The target is a C2 domain containing protein from Trichomonas vaginalis.

Target sequence: MSKLQVVVMEARGVPKVDVVGWSDPYVQVKVNDGKVVETKVRKNEKNPVWDKRFQFNATSKDTLHLRLMDKDAISKDDPIGEIVIPLGSFKVGEFQCAWFPVKLYPDVKPDKTPCQIRLLIELLP

Starting antibody Fv, with heavy (H:) and light (L:) chains each numbered sequentially: VH: EVQLVESGGGLVQPGGSLRLSCAASGLTVSKYWMSWVRQAPGKGLEWVSVFNNSRGNTNADSVKGRFTISRDNSKNTLYLQMNSLRAEDTAVYYCAREGSYYYNDVWGQGTTVTVSS VL: DIQMTQSPSSLSASVGDRVTITCRASQSIIGLLNWYQQKPGKAPKLLIYAASNLQSGVPSRFSGSGSGTDFTLTISSLQPEDFAIYYCQETNILTFRSTFGPGTKVDIK

In silico complex, binder last:
């Protein structure tokens, strides 16, 4: 069974979703409809760094989903945007490290800097 | 039961405008990325535009600044507003769904746009 | 600018033959390579997504392979209903842009 290594390294250009201050960003990660795993929350950060490594059982037929979230202490956390990555886009056995664009949800006001997450991805045999 | 039906094609003069519609049934357009792909007479497929759930859409360079993709969720309909039309825009225009993103798993039957004097 | 080529541009083959169509991208991108079939007067139909994944409802005689810049669609035993034009498509997951190949026409002898 193939394995997927994902490092959620950092983000840039994370939009404000509240009136004051920067967002409290964290990233939710899953394969298909599988178990959601998360980075820790980075409080009040436009350019958070997580360097969080995740491992999944996955094949080239599966899809990696990331959701950028803003932590809210009282209400439901606010979704900022998503990244959808079909694993067939990677050659097995090769590292890919790139800034992936976050597709912001329609009600999110973008920052001047494009919202991106730096990911390291490797699909192993 | 899942269908995409394009409409709004026709004959238009160069420099003119036309709005294409893609009505969906058996699927909710707001759940999917949706795209337009065109095919000039006797030619291959050419990607035109994609509407995803972000604030912006993405257009092919050949139509950038002239075409605008949009969606009306209450009507379950995708649109392509085509301005400053040129003869090379003559084609059958297909609406397509990107069911799991980045590939087109459901297609309409197309609507024909002819740009000619 | 990414450009896609397909080889051959056309071919004729007999029922039962193994048919191989290749697709080449001008550069490698982080993206998907998909294959579509289009019959005369019809909309395209997805066959293969992400180089090698068979779309639901597509006969198992169709298969895809390749990575990087070179990709192959194979029909293991050509059937009369496989008379069509076959297109590859590369989709860039960093830009959301897409490019189709020029197509390969398959005629049945």
């Amino acid at each position: 069974m193939s394995k997927l290594q994902v490092v959620v390294m950092e983000a840039r250009g994370v939009p404000k979703v509240d009136v004051v201050g920067w967002s409290d960003p964290y990233v939710q990660v899953k394969v298909n409809d599988g178990k959601v795993v998360e980075t820790k929350v980075r409080k009040n950060e436009k350019n958070p760094v997580w360097d969080k490594r995740f491992q999944f059982n996955a094949t080239s037929k599966d899809t990696l989903h990331l959701r950028l979230m803003d932590k809210d202490a009282i209400s439901k956390d606010d979704p900022i945007g998503e990244i959808v990555i079909p694993l067939g886009s990677f050659k097995v056995g090769e590292f890919q490290c790139a800034w992936f664009p976050v597709k912001l949800y329609p009600d999110v006001k973008p920052d001047k800097t494009p919202c991106q997450i730096r990911l390291l991805i490797e699909l192993l045999p | 039961e899942v269908q995409l039906v394009e409409s709004g094609g026709g004959l238009v003069q160069p420099g003119g405008s036309l709005r294409l519609s893609c009505a969906a049934s058996g699927l909710t357009v707001s759940k999917y990325w949706m795209s337009w792909v065109r095919q000039a007479p006797g030619k291959g497929l050419e990607w035109v535009s994609v509407f995803n759930n972000s604030r912006g859409n993405t257009n092919a360079d050949s139509v950038k600044g002239r075409f605008t993709i949009s969606r009306d969720n209450s009507k379950n309909t995708l649109y392509l507003q085509m301005n400053s039309l040129r003869a090379e825009d003559t084609a059958v225009y297909y609406c397509a769904r990107e069911g799991s993103y980045y590939y087109n798993d459901v297609w309409g039957q197309g609507t024909t746009v002819t740009v000619s004097s | 600018d990414i450009q896609m080529t397909q080889s051959p541009s056309s071919l004729s083959a007999s029922v039962g033959d193994r048919v191989t169509i290749t697709c080449r991208a001008s550069q490698s991108i982080i993206g998907l390579l998909n294959w579509y079939q289009q019959k005369p007067g019809k909309a395209p139909k997805l066959l293969i997504y992400a180089a090698s994944n068979l779309q639901s409802g597509v006969p198992s005689r169709f298969s895809g392979s390749g990575s990087g810049t070179d990709f192959t669609l194979t029909i293991s035993s050509l059937q009369p209903e496989d008379f069509a034009i076959y297109y590859c498509q590369e989709t860039n997951i960093l830009t959301f842009r897409s490019t189709f190949g020029p197509g390969t026409k398959v005629d049945i002898k």

Every structure and binding outcome here comes from prediction, and none has been measured.

## Variant 1: H:S54->P

Q: What does H:S54->P do in CDR-H2?

A: Predicted binding is sharply reduced. The serine rests against target K103, but with proline the complex cannot be modelled reliably. Proline restricts the backbone and lacks an amide hydrogen, so it may distort the loop. The starting design remains the baseline.

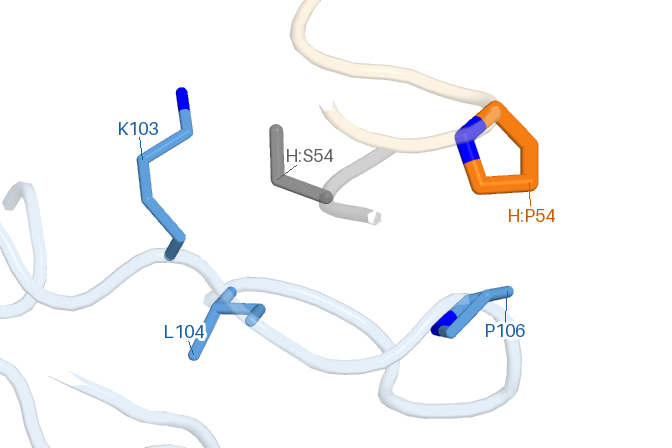
H:S54->P overlaid on the earlier pose, with the old side chain gray, the new one orange, and target K103, L104 and P106 blue. Dashes in these pictures mark polar contacts in a single prediction; the discussion ignores those that don't recur across predictions.

## Variant 2: H:S54->N

Q: How does H:S54->N fare at the same position?

A: Predicted binding is improved. In place of serine's contact with target K103, asparagine hydrogen-bonds to the backbone of target V102 and C115 and sits against L104, P114 and C115. Its longer amide side chain probably suits this exposed backbone. The mutation joins the baseline.

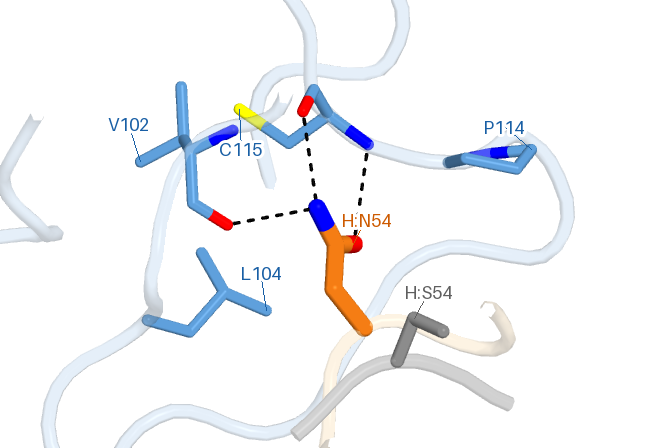
H:S54->N with target V102, L104, P114 and C115, the old binder overlaid on the new pose.

## Variant 3: H:N53->T

Q: What about the neighbouring mutation H:N53->T?

A: It reduces predicted binding and is dropped. Threonine keeps the hydrogen bond to the backbone of target L104 but loses asparagine's packing there, while H:N54 stops packing against target C115. The shorter, branched side chain may fit this loop less closely.

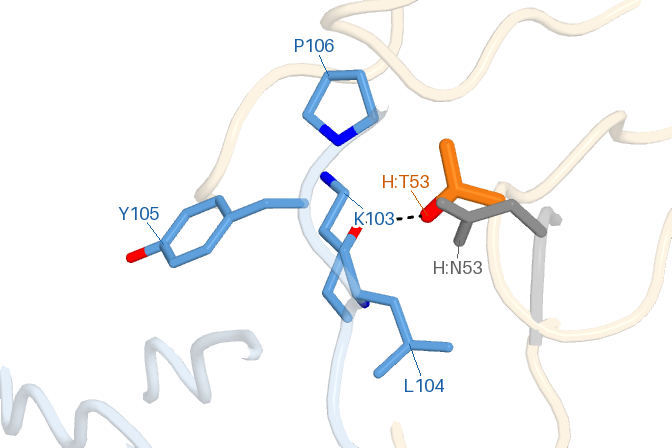
H:N53->T beside target K103, L104, Y105 and P106.

## Variant 4: H:V29->P

Q: What happens with H:V29->P in CDR-H1?

A: Predicted binding is essentially unchanged. Neither residue makes steady contact with the target, which may be why the swap matters little here. The baseline keeps valine.

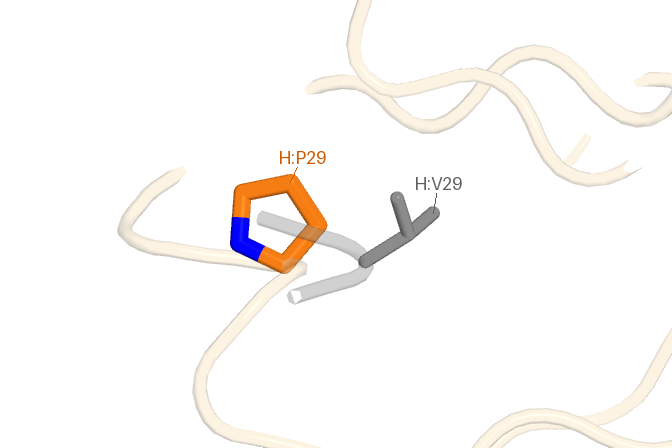
H:V29->P, with no target residue near enough to draw.

## Variant 5: H:R55->M

Q: How does CDR-H2 respond to H:R55->M?

A: Predicted binding improves, giving a new baseline. Arginine lies against target D111 and K112 and hydrogen-bonds to the D111 backbone. Methionine instead settles against target P101 and P114, whose nonpolar rings plausibly suit a flexible, uncharged side chain.

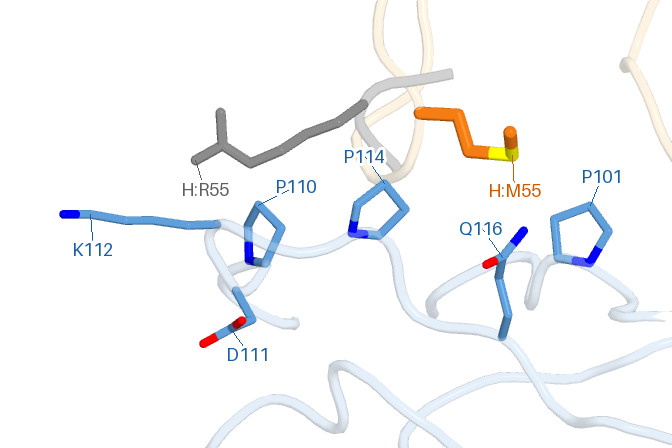
H:R55->M among target P101, D111, K112 and P114.

## Variant 6: H:N53->T

Q: With H:M55 in place, what does H:N53->T do?

A: Predicted binding is again reduced, so asparagine stays. In this baseline it packs against target L104 and hydrogen-bonds to the backbone of Y105 and V108. Threonine only grazes target L104 and P110, and H:N54 loses contact with target P114. Asparagine's shape and reach seem to matter in both settings.

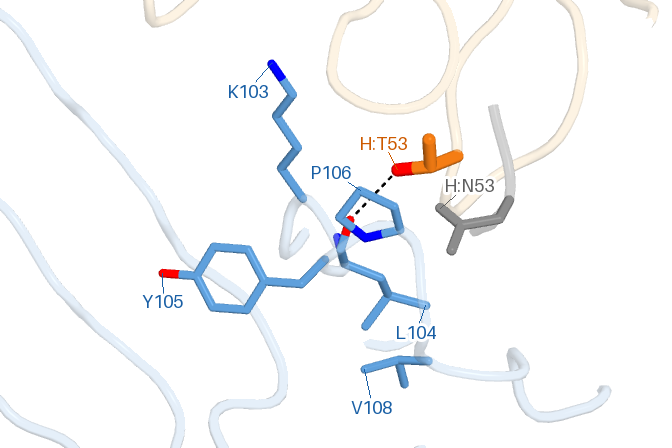
H:N53->T near target L104, Y105, P106 and V108.

## Variant 7: H:S30->R

Q: What comes of H:S30->R in CDR-H1?

A: Predicted binding stays about the same, and serine is retained. Serine only brushes target P106, whereas arginine hydrogen-bonds to its backbone and forms a salt bridge with target D107. The contacts do not explain why this brings no gain.

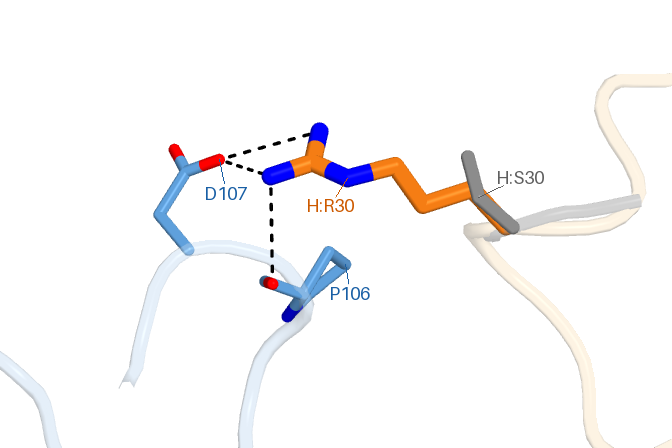
H:S30->R with target P106 and D107, the old binder overlaid on the new pose.

## Variant 8: H:E98->Y

Q: What is the effect of H:E98->Y in CDR-H3?

A: Predicted binding is reduced. Glutamate forms a salt bridge with target K103, while tyrosine finds no steady partner. Elsewhere H:M55 gains contact with target Q116, but H:N53 loses its packing on target L104. The missing charge pair is the likeliest cause, and the baseline keeps glutamate.

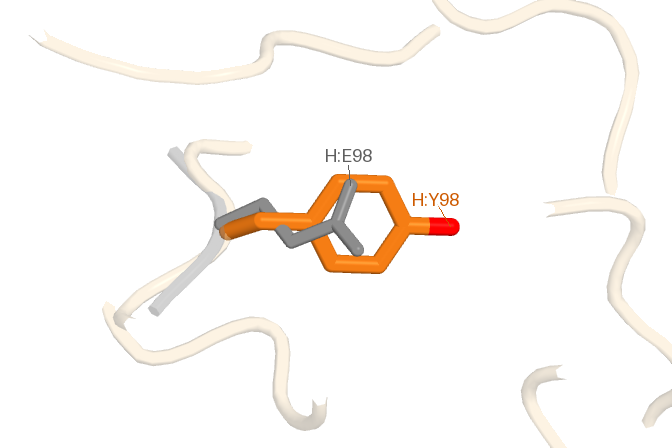
H:E98->Y, with the old binder overlaid on the new pose.

## Variant 9: L:L32->K

Q: On the light chain, how does L:L32->K in CDR-L1 fare?

A: It greatly reduces predicted binding and is discarded. Leucine lies against target P86, and the lysine variant yields no dependable model of the complex. Placing a charge against that nonpolar ring is probably costly.

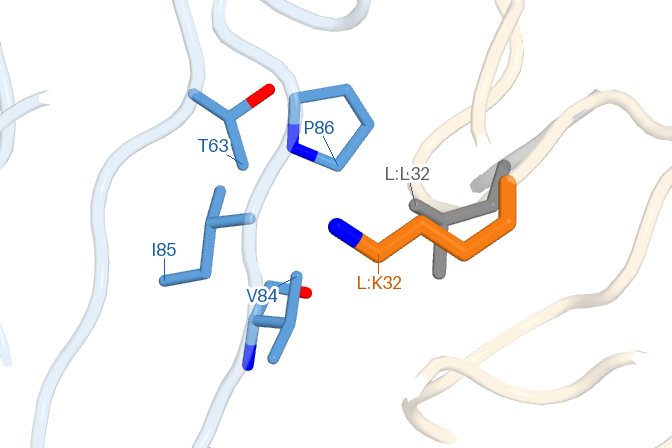
L:L32->K overlaid on the earlier pose, near target T63, V84, I85 and P86.

## Variant 10: H:S30->K and H:N54->S

Q: What do H:S30->K in CDR-H1 and H:N54->S in CDR-H2 do together?

A: Predicted binding is reduced, and neither is kept. H:K30 turns a light touch on target P106 into packing and adds a salt bridge to D107. H:S54 hydrogen-bonds to the backbone of target V102 and L104, but gives up asparagine's bond to C115 and its packing against L104, P114 and C115. H:N53 also stops packing against target L104. Variant 2 points to H:N54->S as the likely cause, though lysine is not tested alone.

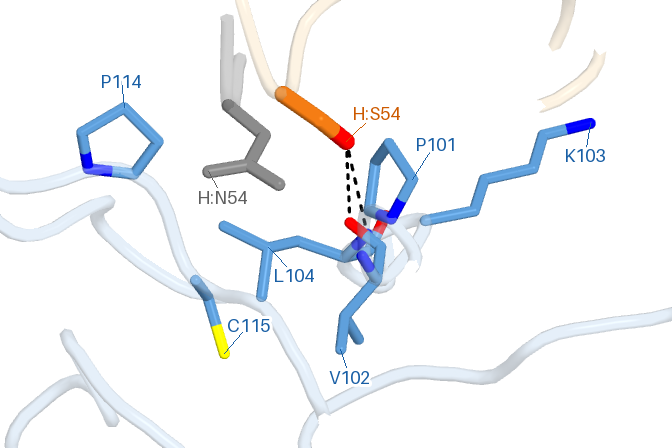
H:N54->S with target V102, L104, P114 and C115.

## Variant 11: H:V29->P and H:Y32->N

Q: What happens when CDR-H1 carries both H:V29->P and H:Y32->N?

A: Predicted binding is improved, and both enter the baseline. Proline brushes target P106 where valine had no steady contact, and H:N32 touches it as lightly as tyrosine did. The clearer gains lie elsewhere: H:W33 now meets target E82 and Y105, and L:F96 meets target K103. The pair may reshape the loop and reseat nearby residues. Proline alone was neutral on an earlier baseline, so the gain could reflect asparagine or the combination.

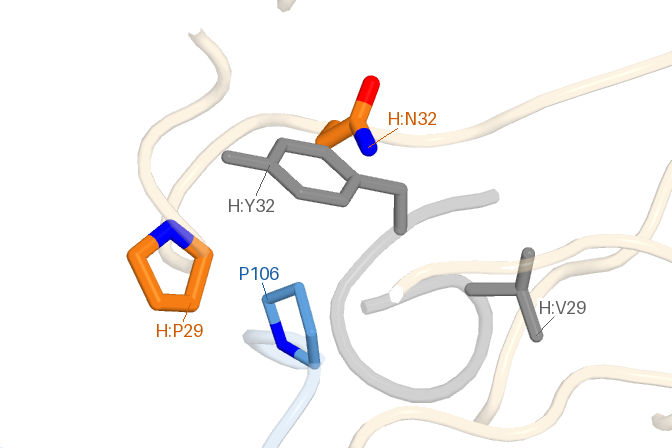
H:V29->P and H:Y32->N near target P106.

## Variant 12: H:S100->G and H:Y102->S

Q: How does CDR-H3 respond to H:S100->G with H:Y102->S?

A: Predicted binding is greatly reduced, so the baseline stands. H:S100 hydrogen-bonds to target E82, whereas glycine only skims E82 and V84. H:Y102 lies against target V84 and K103, whereas serine makes no steady contact. H:G99 also loses its backbone hydrogen bond to target K103, although L:I29 gains one to target S89. Either smaller residue could loosen the loop's fit, and this variant cannot separate them.

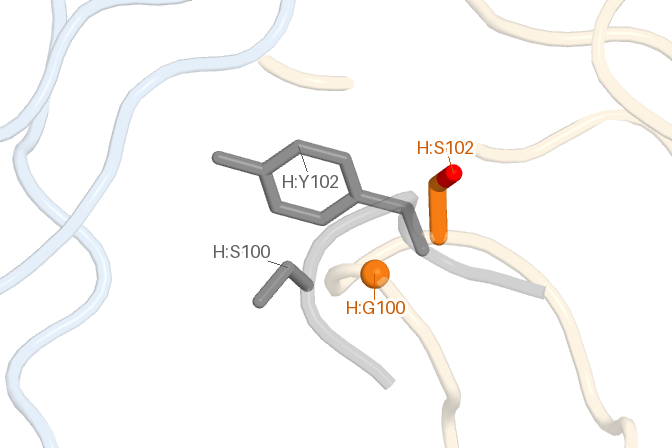
H:S100->G and H:Y102->S, with the old binder overlaid on the new pose.

## Variant 13: H:G99->R

Q: What does H:G99->R do in the same loop?

A: It leaves predicted binding about unchanged and is not carried forward. Both residues hydrogen-bond to target K103 through their own backbone, which may explain the tolerance. L:I29 gains a backbone hydrogen bond to target S89 without evident benefit.

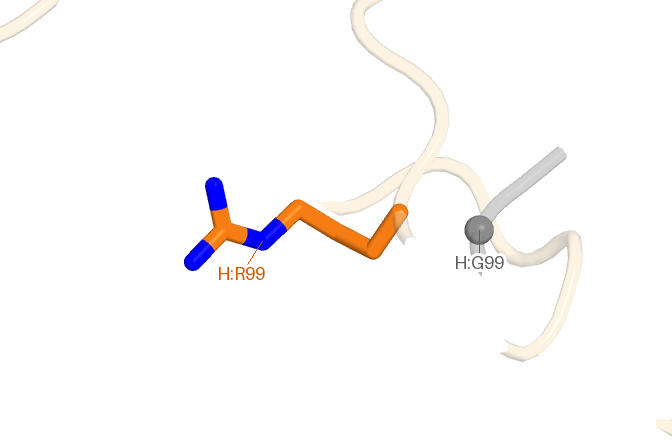
H:G99->R, with no target residue near enough to draw.

## Variant 14: H:S30->R

Q: How does H:S30->R fare alongside H:P29 and H:N32?

A: Predicted binding is greatly improved, and arginine joins the baseline. Serine only grazes target Y105 and P106, while arginine lies along P79 and Y105 and forms a salt bridge with D107. H:N52 gains a backbone-to-backbone hydrogen bond with target L104, and contact with target P114 passes from H:N54 to H:M55. The same salt bridge brought no gain in variant 7, so the altered loop may help by letting arginine pack as well as pair its charge.

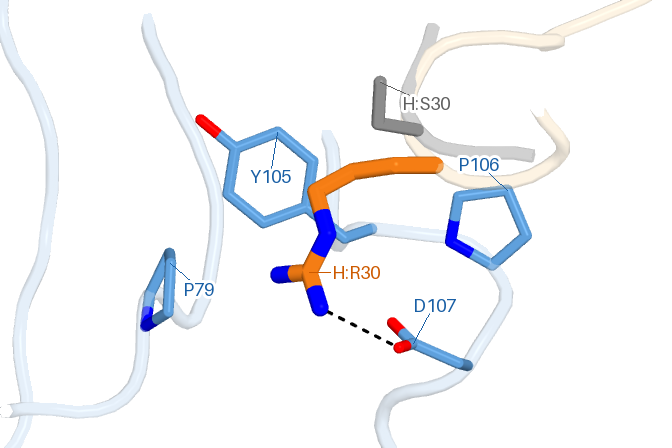
H:S30->R with target P79, Y105, P106 and D107.

## Variant 15: H:P29->V

Q: What follows from H:P29->V, which restores the original CDR-H1 residue?

A: Predicted binding is sharply reduced, so proline stays. Proline merely brushes target P106, and valine has no steady contact. However, H:R30 and H:K31 both lose their packing against target Y105, and H:K31 loses its salt bridge to target E82, even as H:N54 regains target P114. Proline, neutral in variant 4, probably holds its neighbours in position in this version of the loop.

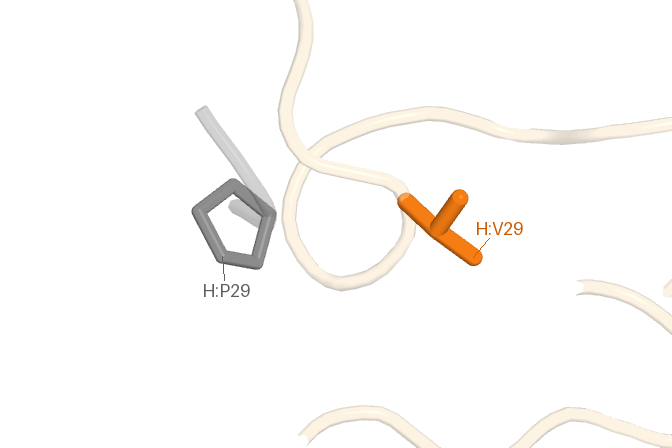
H:P29->V, with the old binder overlaid on the new pose.

## Variant 16: H:S100->G

Q: What does H:S100->G do on its own in CDR-H3?

A: It greatly reduces predicted binding and is dropped. Serine's hydrogen bond to target E82 gives way to a faint touch on V84. H:K31 loses its salt bridge to target E82 and its packing on Y105, and H:W33 loses target P106. A new hydrogen bond from L:N53 to the backbone of target K61 does not compensate. The lost hydroxyl, perhaps with glycine's flexibility, seems to unsettle the wider interface and may account for much of variant 12's loss.

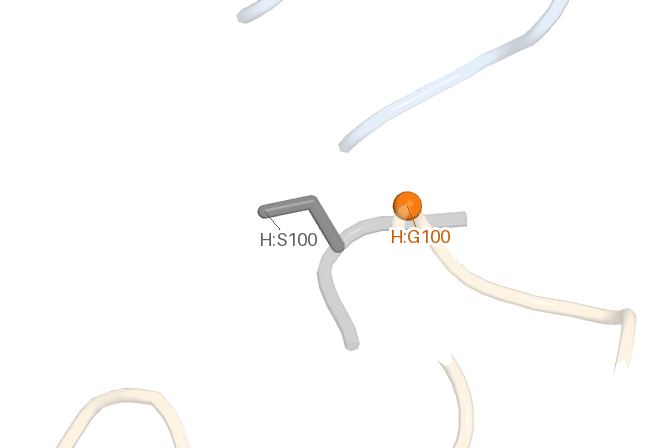
H:S100->G, with the old binder overlaid on the new pose.

## The resulting design

Q: Which design comes out best?

A: Variant 14 does, with predicted binding greatly improved over the start. It carries H:V29->P, H:S30->R, H:Y32->N, H:S54->N and H:R55->M.

Final sequence: VH: EVQLVESGGGLVQPGGSLRLSCAASGLTPRKNWMSWVRQAPGKGLEWVSVFNNNMGNTNADSVKGRFTISRDNSKNTLYLQMNSLRAEDTAVYYCAREGSYYYNDVWGQGTTVTVSS VL: DIQMTQSPSSLSASVGDRVTITCRASQSIIGLLNWYQQKPGKAPKLLIYAASNLQSGVPSRFSGSGSGTDFTLTISSLQPEDFAIYYCQETNILTFRSTFGPGTKVDIK

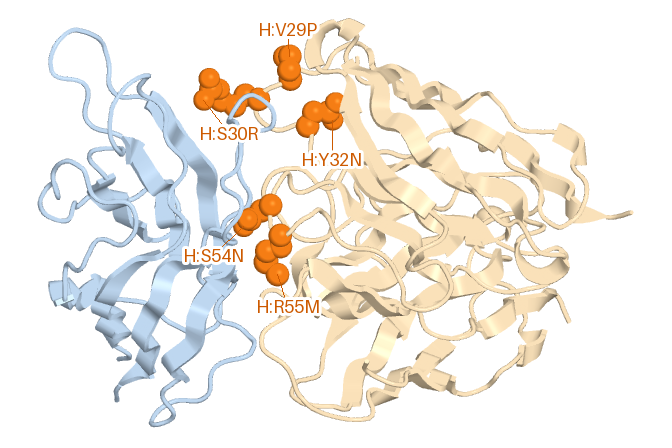
The final complex, with the target pale blue, the binder pale orange and side chains that differ from the start as orange spheres.

Q: What does this target want from a binder?

A: Along the target loop from V102 to C115, the predictions favor side chains that hydrogen-bond to backbone while packing closely, as H:N53 and H:N54 do, with nonpolar H:M55 against target P101 and P114. They also favor matched polar partners: acidic H:E98 for target K103, the H:S100 hydroxyl and basic H:K31 for target E82, and H:R30 for target D107. That arginine helps in the loop carrying H:P29 and H:N32, where it also packs against target P79 and Y105.

Aromatic and nonpolar residues supply much of the remaining modelled interface, though most are not varied here. H:W33 spans target E82 and K103 to P106, H:Y101 covers target V84 and P86, and H:Y102 meets target K103. L:I30, L:L32, L:I93, L:L94 and L:F96 cover the patch around target P86, F90, F100 and P101.

The predictions disfavor proline or serine in place of H:N54, threonine for H:N53, tyrosine for H:E98, glycine for H:S100, lysine for L:L32, and valine for H:P29 in the final loop.